# Substitutions in a minibinder designed against ribosomal protein bS20

The target was the bacterial small ribosomal subunit protein bS20.

Target sequence: MPHHKSCIKRVRTSKEQHDRNRAFRSQYRSSIRELRTETNKEEAARKYNHVVSIIDQATSRGLIHKNNAARNKSRLALFVNKLP

Starting binder sequence: MTKDQKIRIKIILQDMIDDLELDLPDMSPDERKKRKAVIKKAKKGGKKFLKKLIKNEPDASTEELKKMVNDFLKEVSKLQ

Predicted starting complex, target first:
């Protein structure tokens, strides 16, 4: 019978992944909030670039679907472009 | 209410939904079920809220709309 050690890896990885995902979600929420509260257009454009990187990371980690990622980027770009 | 104001409110409401969904992958089955119920309520509440705003506040300023939207978002946060 074939025998694999995947069960042992899953136990350790699940706790570590949960902790890393929680920290990442905090960073994700903070970066979105910082962009949404920005009133200076040049600074918002800079923050937007950072948020795009965070959204791509979230998608890669499976935390958001790629279709939601694309819509979120589009919505945030519209927000930045409408600043005075 | 202008087209631009309507679009901005729809964007904010969808951002609310996306934020509620963000935690789903790491939730237990029981907590995921509860969060999905909150999401369903928030989607329905958002549609009703926008409808009421259009009907009852056709001439509201952008700042008045922003306050009403923020108040709605606060009420949704209490569902959690």
């Amino acid at each position: 019978m074939p025998h694999h050690k995947s069960c042992i890896k899953r136990v350790r990885t699940s706790k570590e992944q949960h902790d890393r995902n929680r920290a990442f979600r905090s960073q994700y929420r903070s970066s979105i909030r910082e962009l949404r509260t920005e009133t200076n257009k040049e600074e918002a454009a800079r923050k937007y670039n950072h948020v795009v990187s965070i959204i791509d990371q979230a998608t890669s980690r499976g935390l958001i679907h790629k279709n939601n990622a694309a819509r979120n980027k589009s919505r945030l770009a519209l927000f930045v472009n409408k600043l005075p | 209410m202008t087209k631009d104001q309507k679009i901005r409110i729809k964007i904010i409401l969808q951002d609310m939904i996306d934020d509620l969904e963000l935690d789903l992958p790491d939730m237990s089955p029981d907590e995921r079920k509860k969060r999905k119920a909150v999401i369903k309520k928030a989607k329905k509440g958002g549609k009703k809220f926008l409808k009421k705003l259009i009907k009852n506040e056709p001439d509201a300023s952008t700042e008045e709309l922003k306050k009403m939207v923020n108040d709605f978002l606060k009420e949704v946060s209490k569902l959690q």

All structures and binding effects described here came from computational prediction, and none was measured.

## The acidic face of helix 1

In round 1, the binder substitution D18A reduced predicted binding. Asp18, on helix 1, had formed a salt bridge with target Arg75, and the alanine variant could not be placed on the target with confidence. Alanine has no charge to offer an arginine, so the loss of this pairing was a likely cause.

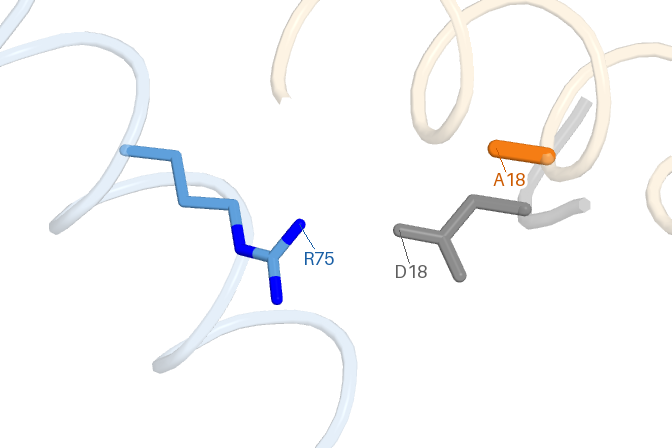
D18A beside target Arg75, with the old side chain in gray, the new one in orange and the target in blue. The close-ups each come from a single predicted structure, whose polar contacts are dashed; the discussion ignores those that don't recur across predictions.

Round 2 tested L22W, which also reduced predicted binding. Leu22 of helix 1 had rested against target Arg25 and Arg29, with a backbone hydrogen bond to Arg25. No reliable complex emerged with tryptophan. Leucine can nestle against the hydrocarbon stems of arginines, and the much larger indole may not have fitted there.

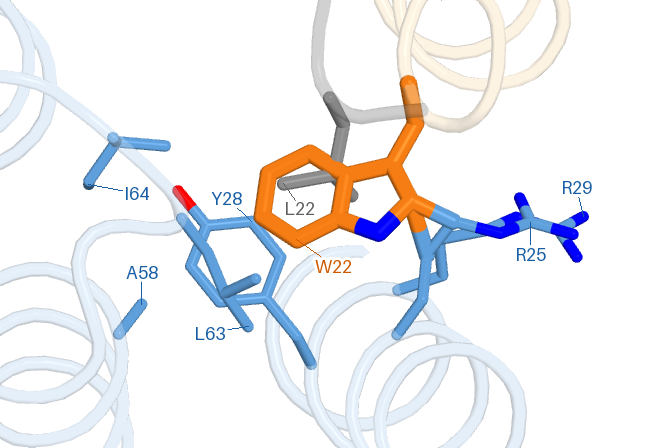
L22W among target Arg25, Tyr28, Arg29, Leu63 and Ile64.

Round 3 combined D19M, D23E and D26E, and predicted binding was reduced. These helix 1 aspartates had formed salt bridges to the target: Asp19 with Arg29, Asp23 with Arg25 and Arg29, and Asp26 with Arg25. The variant's binding mode was uncertain. Methionine removed a charge and the glutamates lengthened the acidic side chains, but these effects could not be separated.

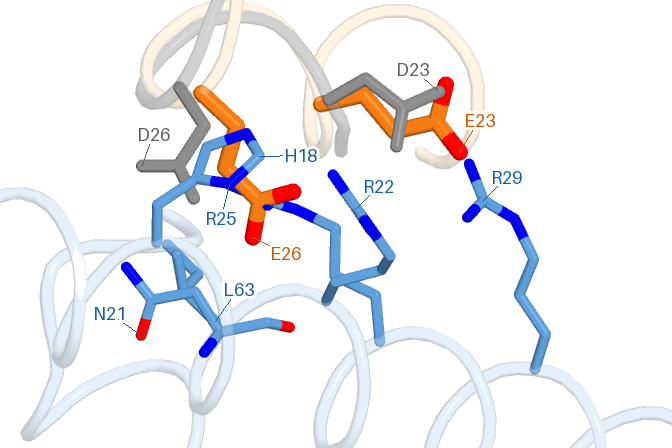
D26E and D23E overlaid on the parent pose, near target His18, Asn21, Arg25 and Arg29.

With M16R in round 4, predicted binding was essentially unchanged. Neither methionine nor arginine at this helix 1 position made lasting contact with the target. Elsewhere, binder Asp15 gained packing against target Arg36, while binder Pro25 and Asp26 lost contact with target Leu63 and Asn21, respectively. The substitution was not kept.

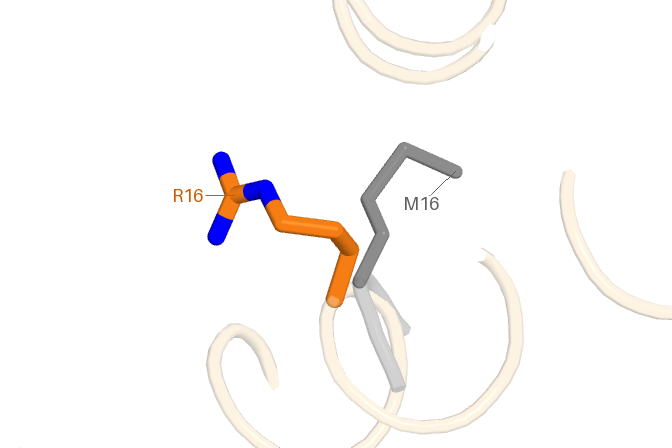
M16R, with no target residue near enough to be drawn.

D19E, D23T and D26G together reduced predicted binding in round 5. The parent's aspartates had paired with target Arg25 and Arg29, whereas the variant had no well-defined placement. Only position 19 stayed acidic, and glycine can loosen a helix, so both lost charge and added flexibility may have contributed. The starting design remained the parent sequence.

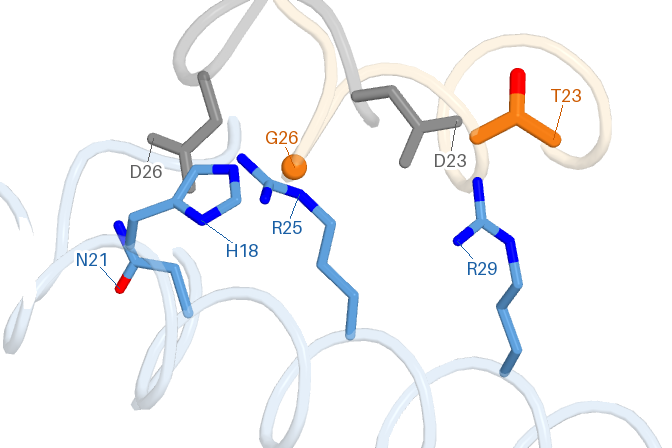
D26G and D23T overlaid on the parent pose, near target His18, Asn21, Arg25 and Arg29.

## Helix 1 between target Arg75 and Arg25

In round 6, Q14L improved predicted binding. Gln14 of helix 1 had packed against target Arg75, and leucine did the same, perhaps offering a better nonpolar match to the arginine's stem. A turn further along, binder Asp18 gained a salt bridge with target Arg71, plus packing and a backbone hydrogen bond with target Asn68. This variant became the parent sequence.

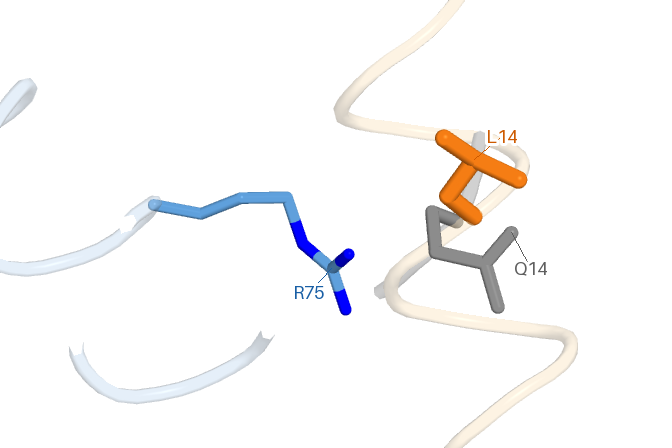
Q14L beside target Arg75.

Round 7 introduced I11Y, D18N and N56H, and predicted binding was greatly reduced. Binder Ile11 had lain against target Arg75 and binder Asp18 had paired with target Arg71 and Arg75, while Asn56 of helix 2 had no stable contact. The new complex could not be modelled reliably. Neutralizing Asp18 and enlarging Ile11 were both plausible causes, though neither was isolated.

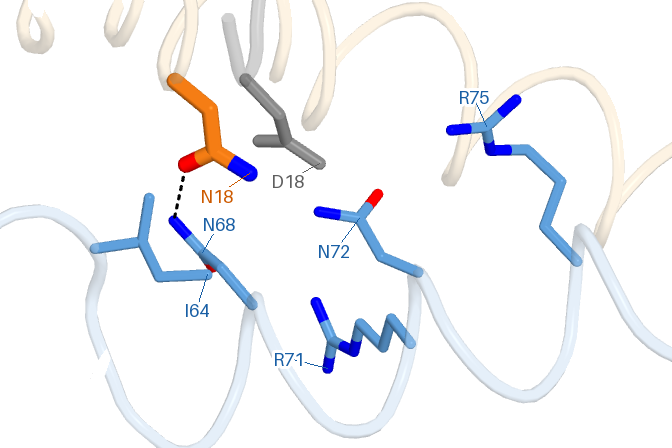
D18N among target Asn68, Arg71, Asn72 and Arg75.

D18E, E21R and L22R, in round 8, sharply reduced predicted binding. In the parent, Asp18 and Glu21 had hydrogen-bonded to target Asn68, and Leu22 had sat against target Arg25, Tyr28 and Arg29. No convincing arrangement was found for the variant. The added arginines may have been repelled by this basic surface, and the longer Glu18 may have misplaced its carboxylate.

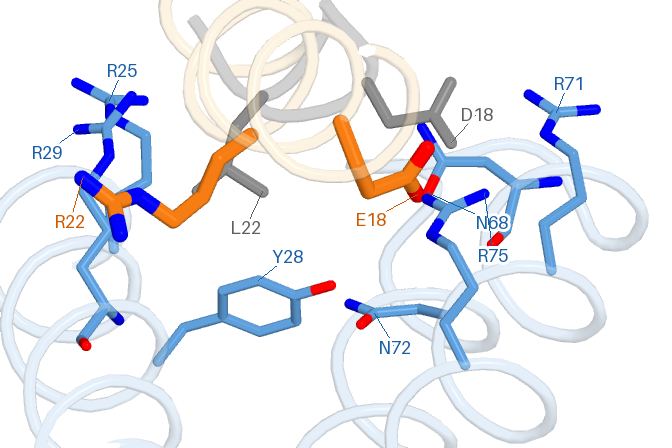
L22R and D18E overlaid on the parent pose, with target Arg25, Tyr28, Arg29, Arg71 and Arg75.

Round 9 joined the reversion L14Q to L22I and D26N, giving a large reduction in predicted binding. The reversion undid the earlier gain beside target Arg75, isoleucine changed the shape presented to target Tyr28 and its flanking arginines, and asparagine lacked the charge that had paired with target Arg25. With the variant's position unresolved, the share of each was unknown.

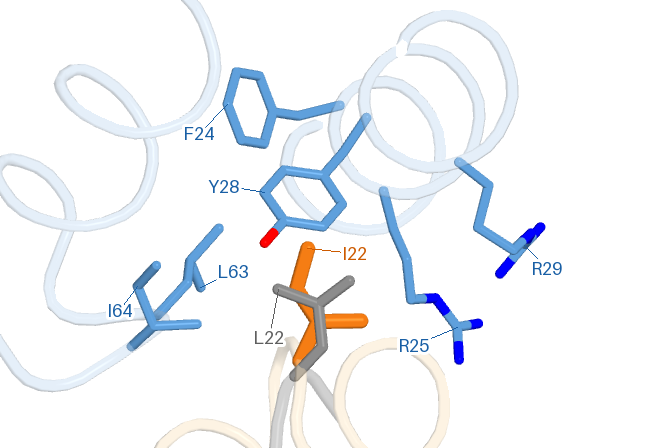
L22I among target Phe24, Arg25, Tyr28, Arg29, Leu63 and Ile64.

When L14Y was tested alone in round 10, predicted binding was reduced. Tyrosine still packed against target Arg75, but binder Asp18 lost its contacts with target Asn68, and binder Asp26 its packing against target Asn21. Because glutamine, leucine and tyrosine all reached Arg75, the comparison suggested that a medium-sized aliphatic side chain suited the site better than a polar amide or a large ring.

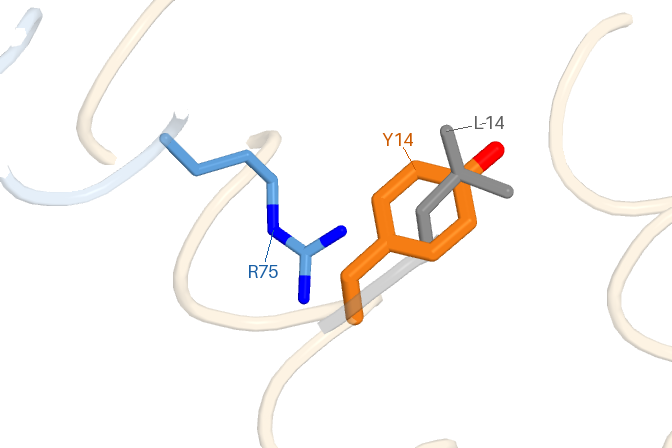
L14Y beside target Arg75.

In round 11, L14E, E21A and P25A greatly reduced predicted binding. The replaced helix 1 residues had contacted target Arg75, Asn68 and Leu63, respectively, and the variant gave no trustworthy model of the complex. Giving up the nonpolar packing of Leu14 or Pro25 may have mattered, as may the change in backbone geometry on replacing proline.

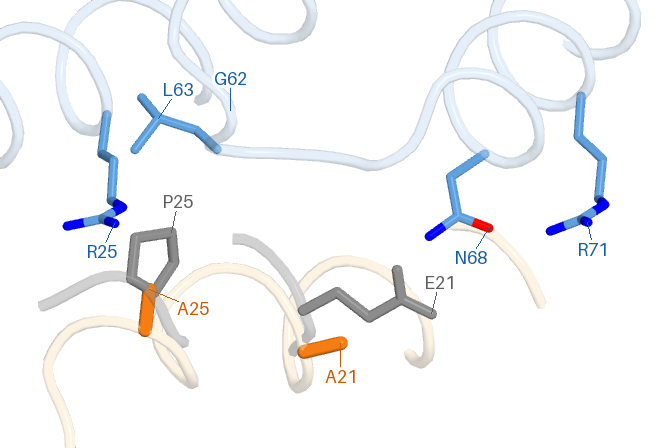
E21A and P25A with target Arg25, Gly62, Leu63, Asn68 and Arg71.

Round 12 made the single substitution D26L, and predicted binding was strongly reduced. Asp26, at the far end of helix 1, had touched target His18, hydrogen-bonded to target Asn21 and formed a salt bridge with target Arg25. The leucine variant could not be confidently positioned. Its side chain can supply neither polar interaction, which suggested that this site favored a carboxylate.

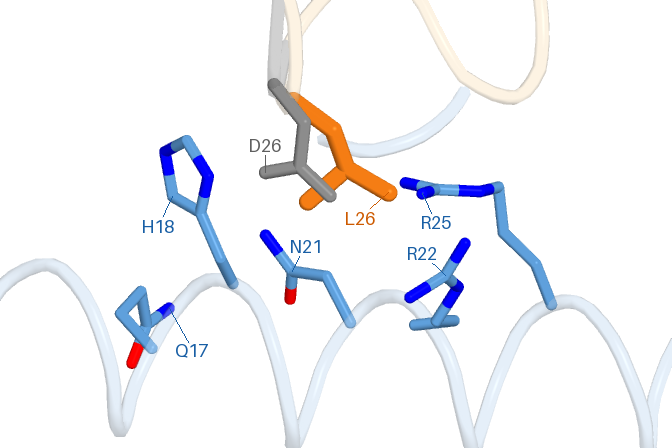
D26L overlaid on the parent pose, near target His18, Asn21, Arg22 and Arg25.

The combination of L14E, D19N and E57Y reduced predicted binding in round 13. Binder Glu14 packed against target Arg71 and Arg75 and formed a salt bridge with the latter. At binder position 19, the salt bridge to target Arg29 gave way to a hydrogen bond and packing, while loop position 57 stayed out of steady contact.

The binder also shifted, bringing its Ile7, Arg8 and Lys10 against target Lys82, Phe79 and Arg75, respectively. Its Asp15 lost a salt bridge to target Arg75, and its Asp18 parted from target Asn68. The new ion pair may therefore have only displaced an existing one.

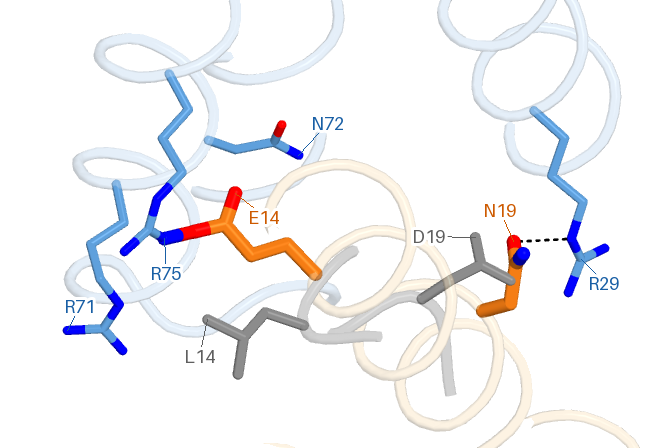
L14E and D19N with target Arg29, Arg71, Asn72 and Arg75.

Round 14 brought D15L, D18I and L22D, with a large reduction in predicted binding. Binder Asp15 had paired with target Arg36 and Arg75, and binder Asp18 with target Arg71 and Arg75. Both became hydrophobic, while the leucine facing target Tyr28 became charged. No dependable complex resulted, probably because the helix's pattern of acidic and nonpolar residues had been inverted.

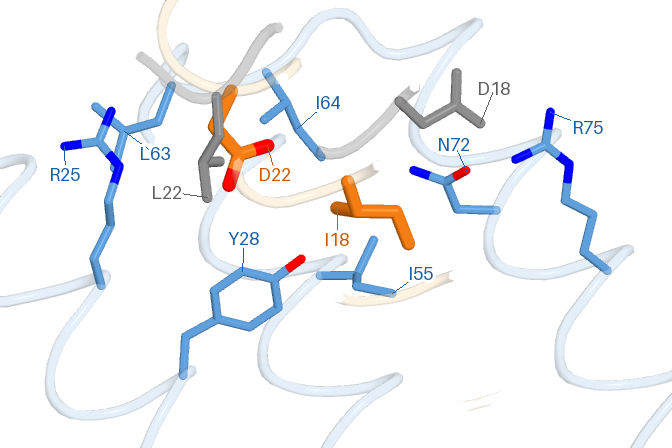
L22D and D18I with target Arg25, Tyr28, Ile64, Asn72 and Arg75.

## The contact helix and its supporting helices

G45A reduced predicted binding in round 15. This helix 2 position had no persistent target contact as either residue, yet binder Ile11 lost its packing against target Arg75, and binder Asp18 its contacts with target Asn68. The added methyl group might have disturbed the binder's internal packing, but the contacts gave no direct explanation.

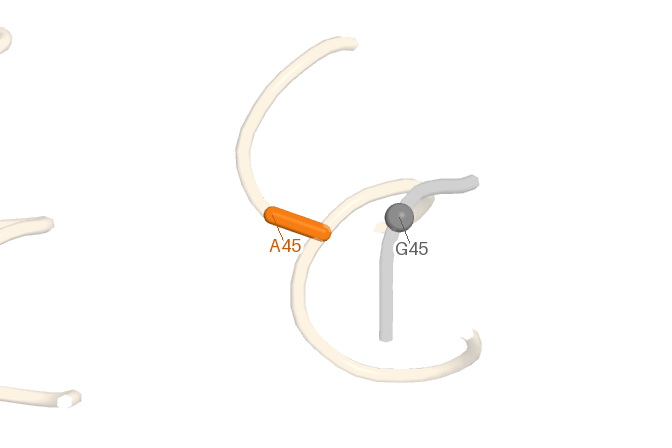
G45A, with the parent binder overlaid on the new pose and no target residue within drawing range.

In round 16, I11R greatly reduced predicted binding. Ile11 of helix 1 had leaned on target Arg75, and with arginine in its place the binding mode became uncertain. The substitution traded a branched hydrocarbon for a positive charge next to another, making repulsion and lost packing the likely reasons.

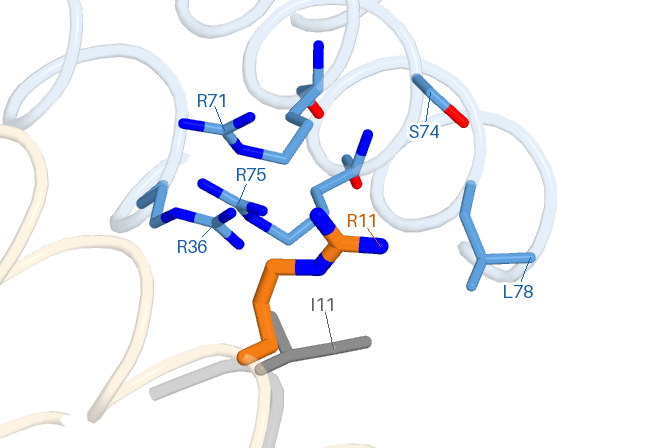
I11R overlaid on the parent pose, near target Arg36, Arg71, Arg75 and Leu78.

Round 17 tested D18Q, L22D and D23Q, and predicted binding was again greatly reduced. The glutamines removed charges that had paired binder Asp18 with target Arg71 and Arg75, and binder Asp23 with target Arg25 and Arg29. The variant could not be reliably placed. A new acid at position 22 apparently did not compensate, perhaps because it also cost the leucine's packing.

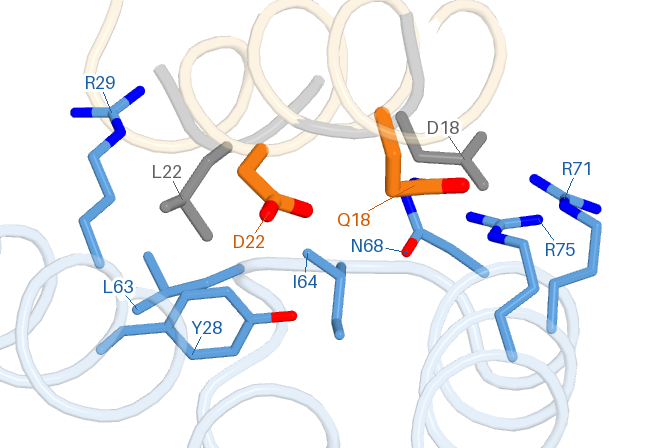
L22D and D18Q overlaid on the parent pose, with target Tyr28, Arg29, Arg71 and Arg75.

Round 18 tested E21K, D30K and K66A, and predicted binding was greatly improved. Glu21 of helix 1 had hydrogen-bonded to target Asn68, whereas Lys21 made no lasting contact. Positions 30 in helix 2 and 66 in helix 3 had none before or after. Binder Asp4 gained packing against target Lys82, and binder Ile7 against target Leu78 and Lys82. Meanwhile, binder Asp15 lost its salt bridge to target Arg36, and binder Asp18 its contacts with target Asn68.

The effect was presumably indirect, since the substituted residues' own contacts did not explain it, and no single substitution could be credited. All three were carried forward.

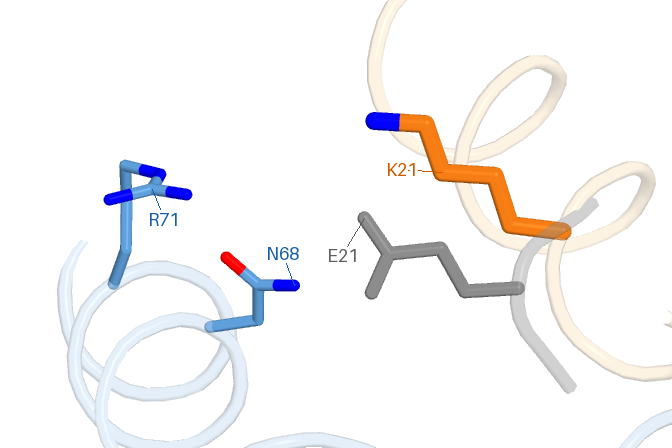
E21K near target Asn68 and Arg71.

## The interface as a whole

The best design carried Q14L, E21K, D30K and K66A. Its predicted binding was greatly improved over the start, and its interface was modelled with confidence.

Final binder sequence: MTKDQKIRIKIILLDMIDDLKLDLPDMSPKERKKRKAVIKKAKKGGKKFLKKLIKNEPDASTEELAKMVNDFLKEVSKLQ

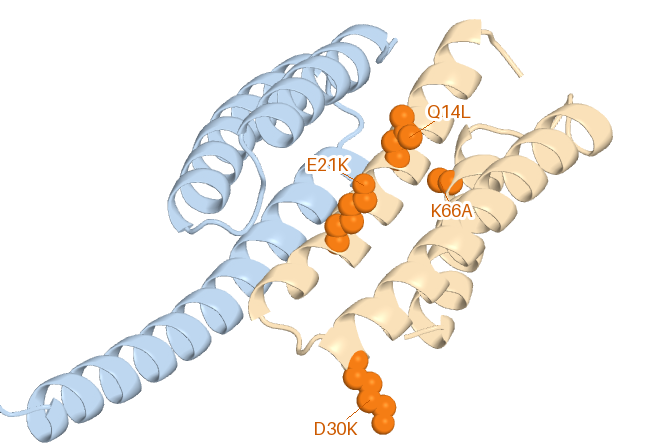
The whole final complex, with the target in pale blue, the binder in pale orange and side chains that differ from the start as orange spheres.

The predictions favored a helix that met the target's basic surface with interleaved acidic and aliphatic side chains. In the final model, binder Asp4 paired with target Lys82, binder Asp18 with target Arg75, and binder Asp19, Asp23 and Asp26 with the target's Arg25 and Arg29 patch. Single substitutions supported keeping aspartate at positions 18 and 26, whereas positions 19 and 23 were changed only in combinations.

Medium-sized aliphatic residues were favored at binder positions 11, 14 and 22. Ile11 lay against target Arg75, Leu78 and Phe79, Leu14 against target Arg75, and Leu22 against target Arg25, Tyr28, Arg29 and Ile64. Binder Ile7, Arg8 and Ile12, which were never varied, extended the packing around target Leu78, Phe79 and Lys82. Contacts with target Asn68 appeared dispensable, as the best design lacked them.

The predictions disfavored nonpolar replacements for binder Asp18 or Asp26, large aromatic rings at positions 14 or 22, arginine at position 11 and alanine in place of Gly45. They favored keeping the acidic and aliphatic face intact, while substitutions away from it could shift predicted binding in either direction.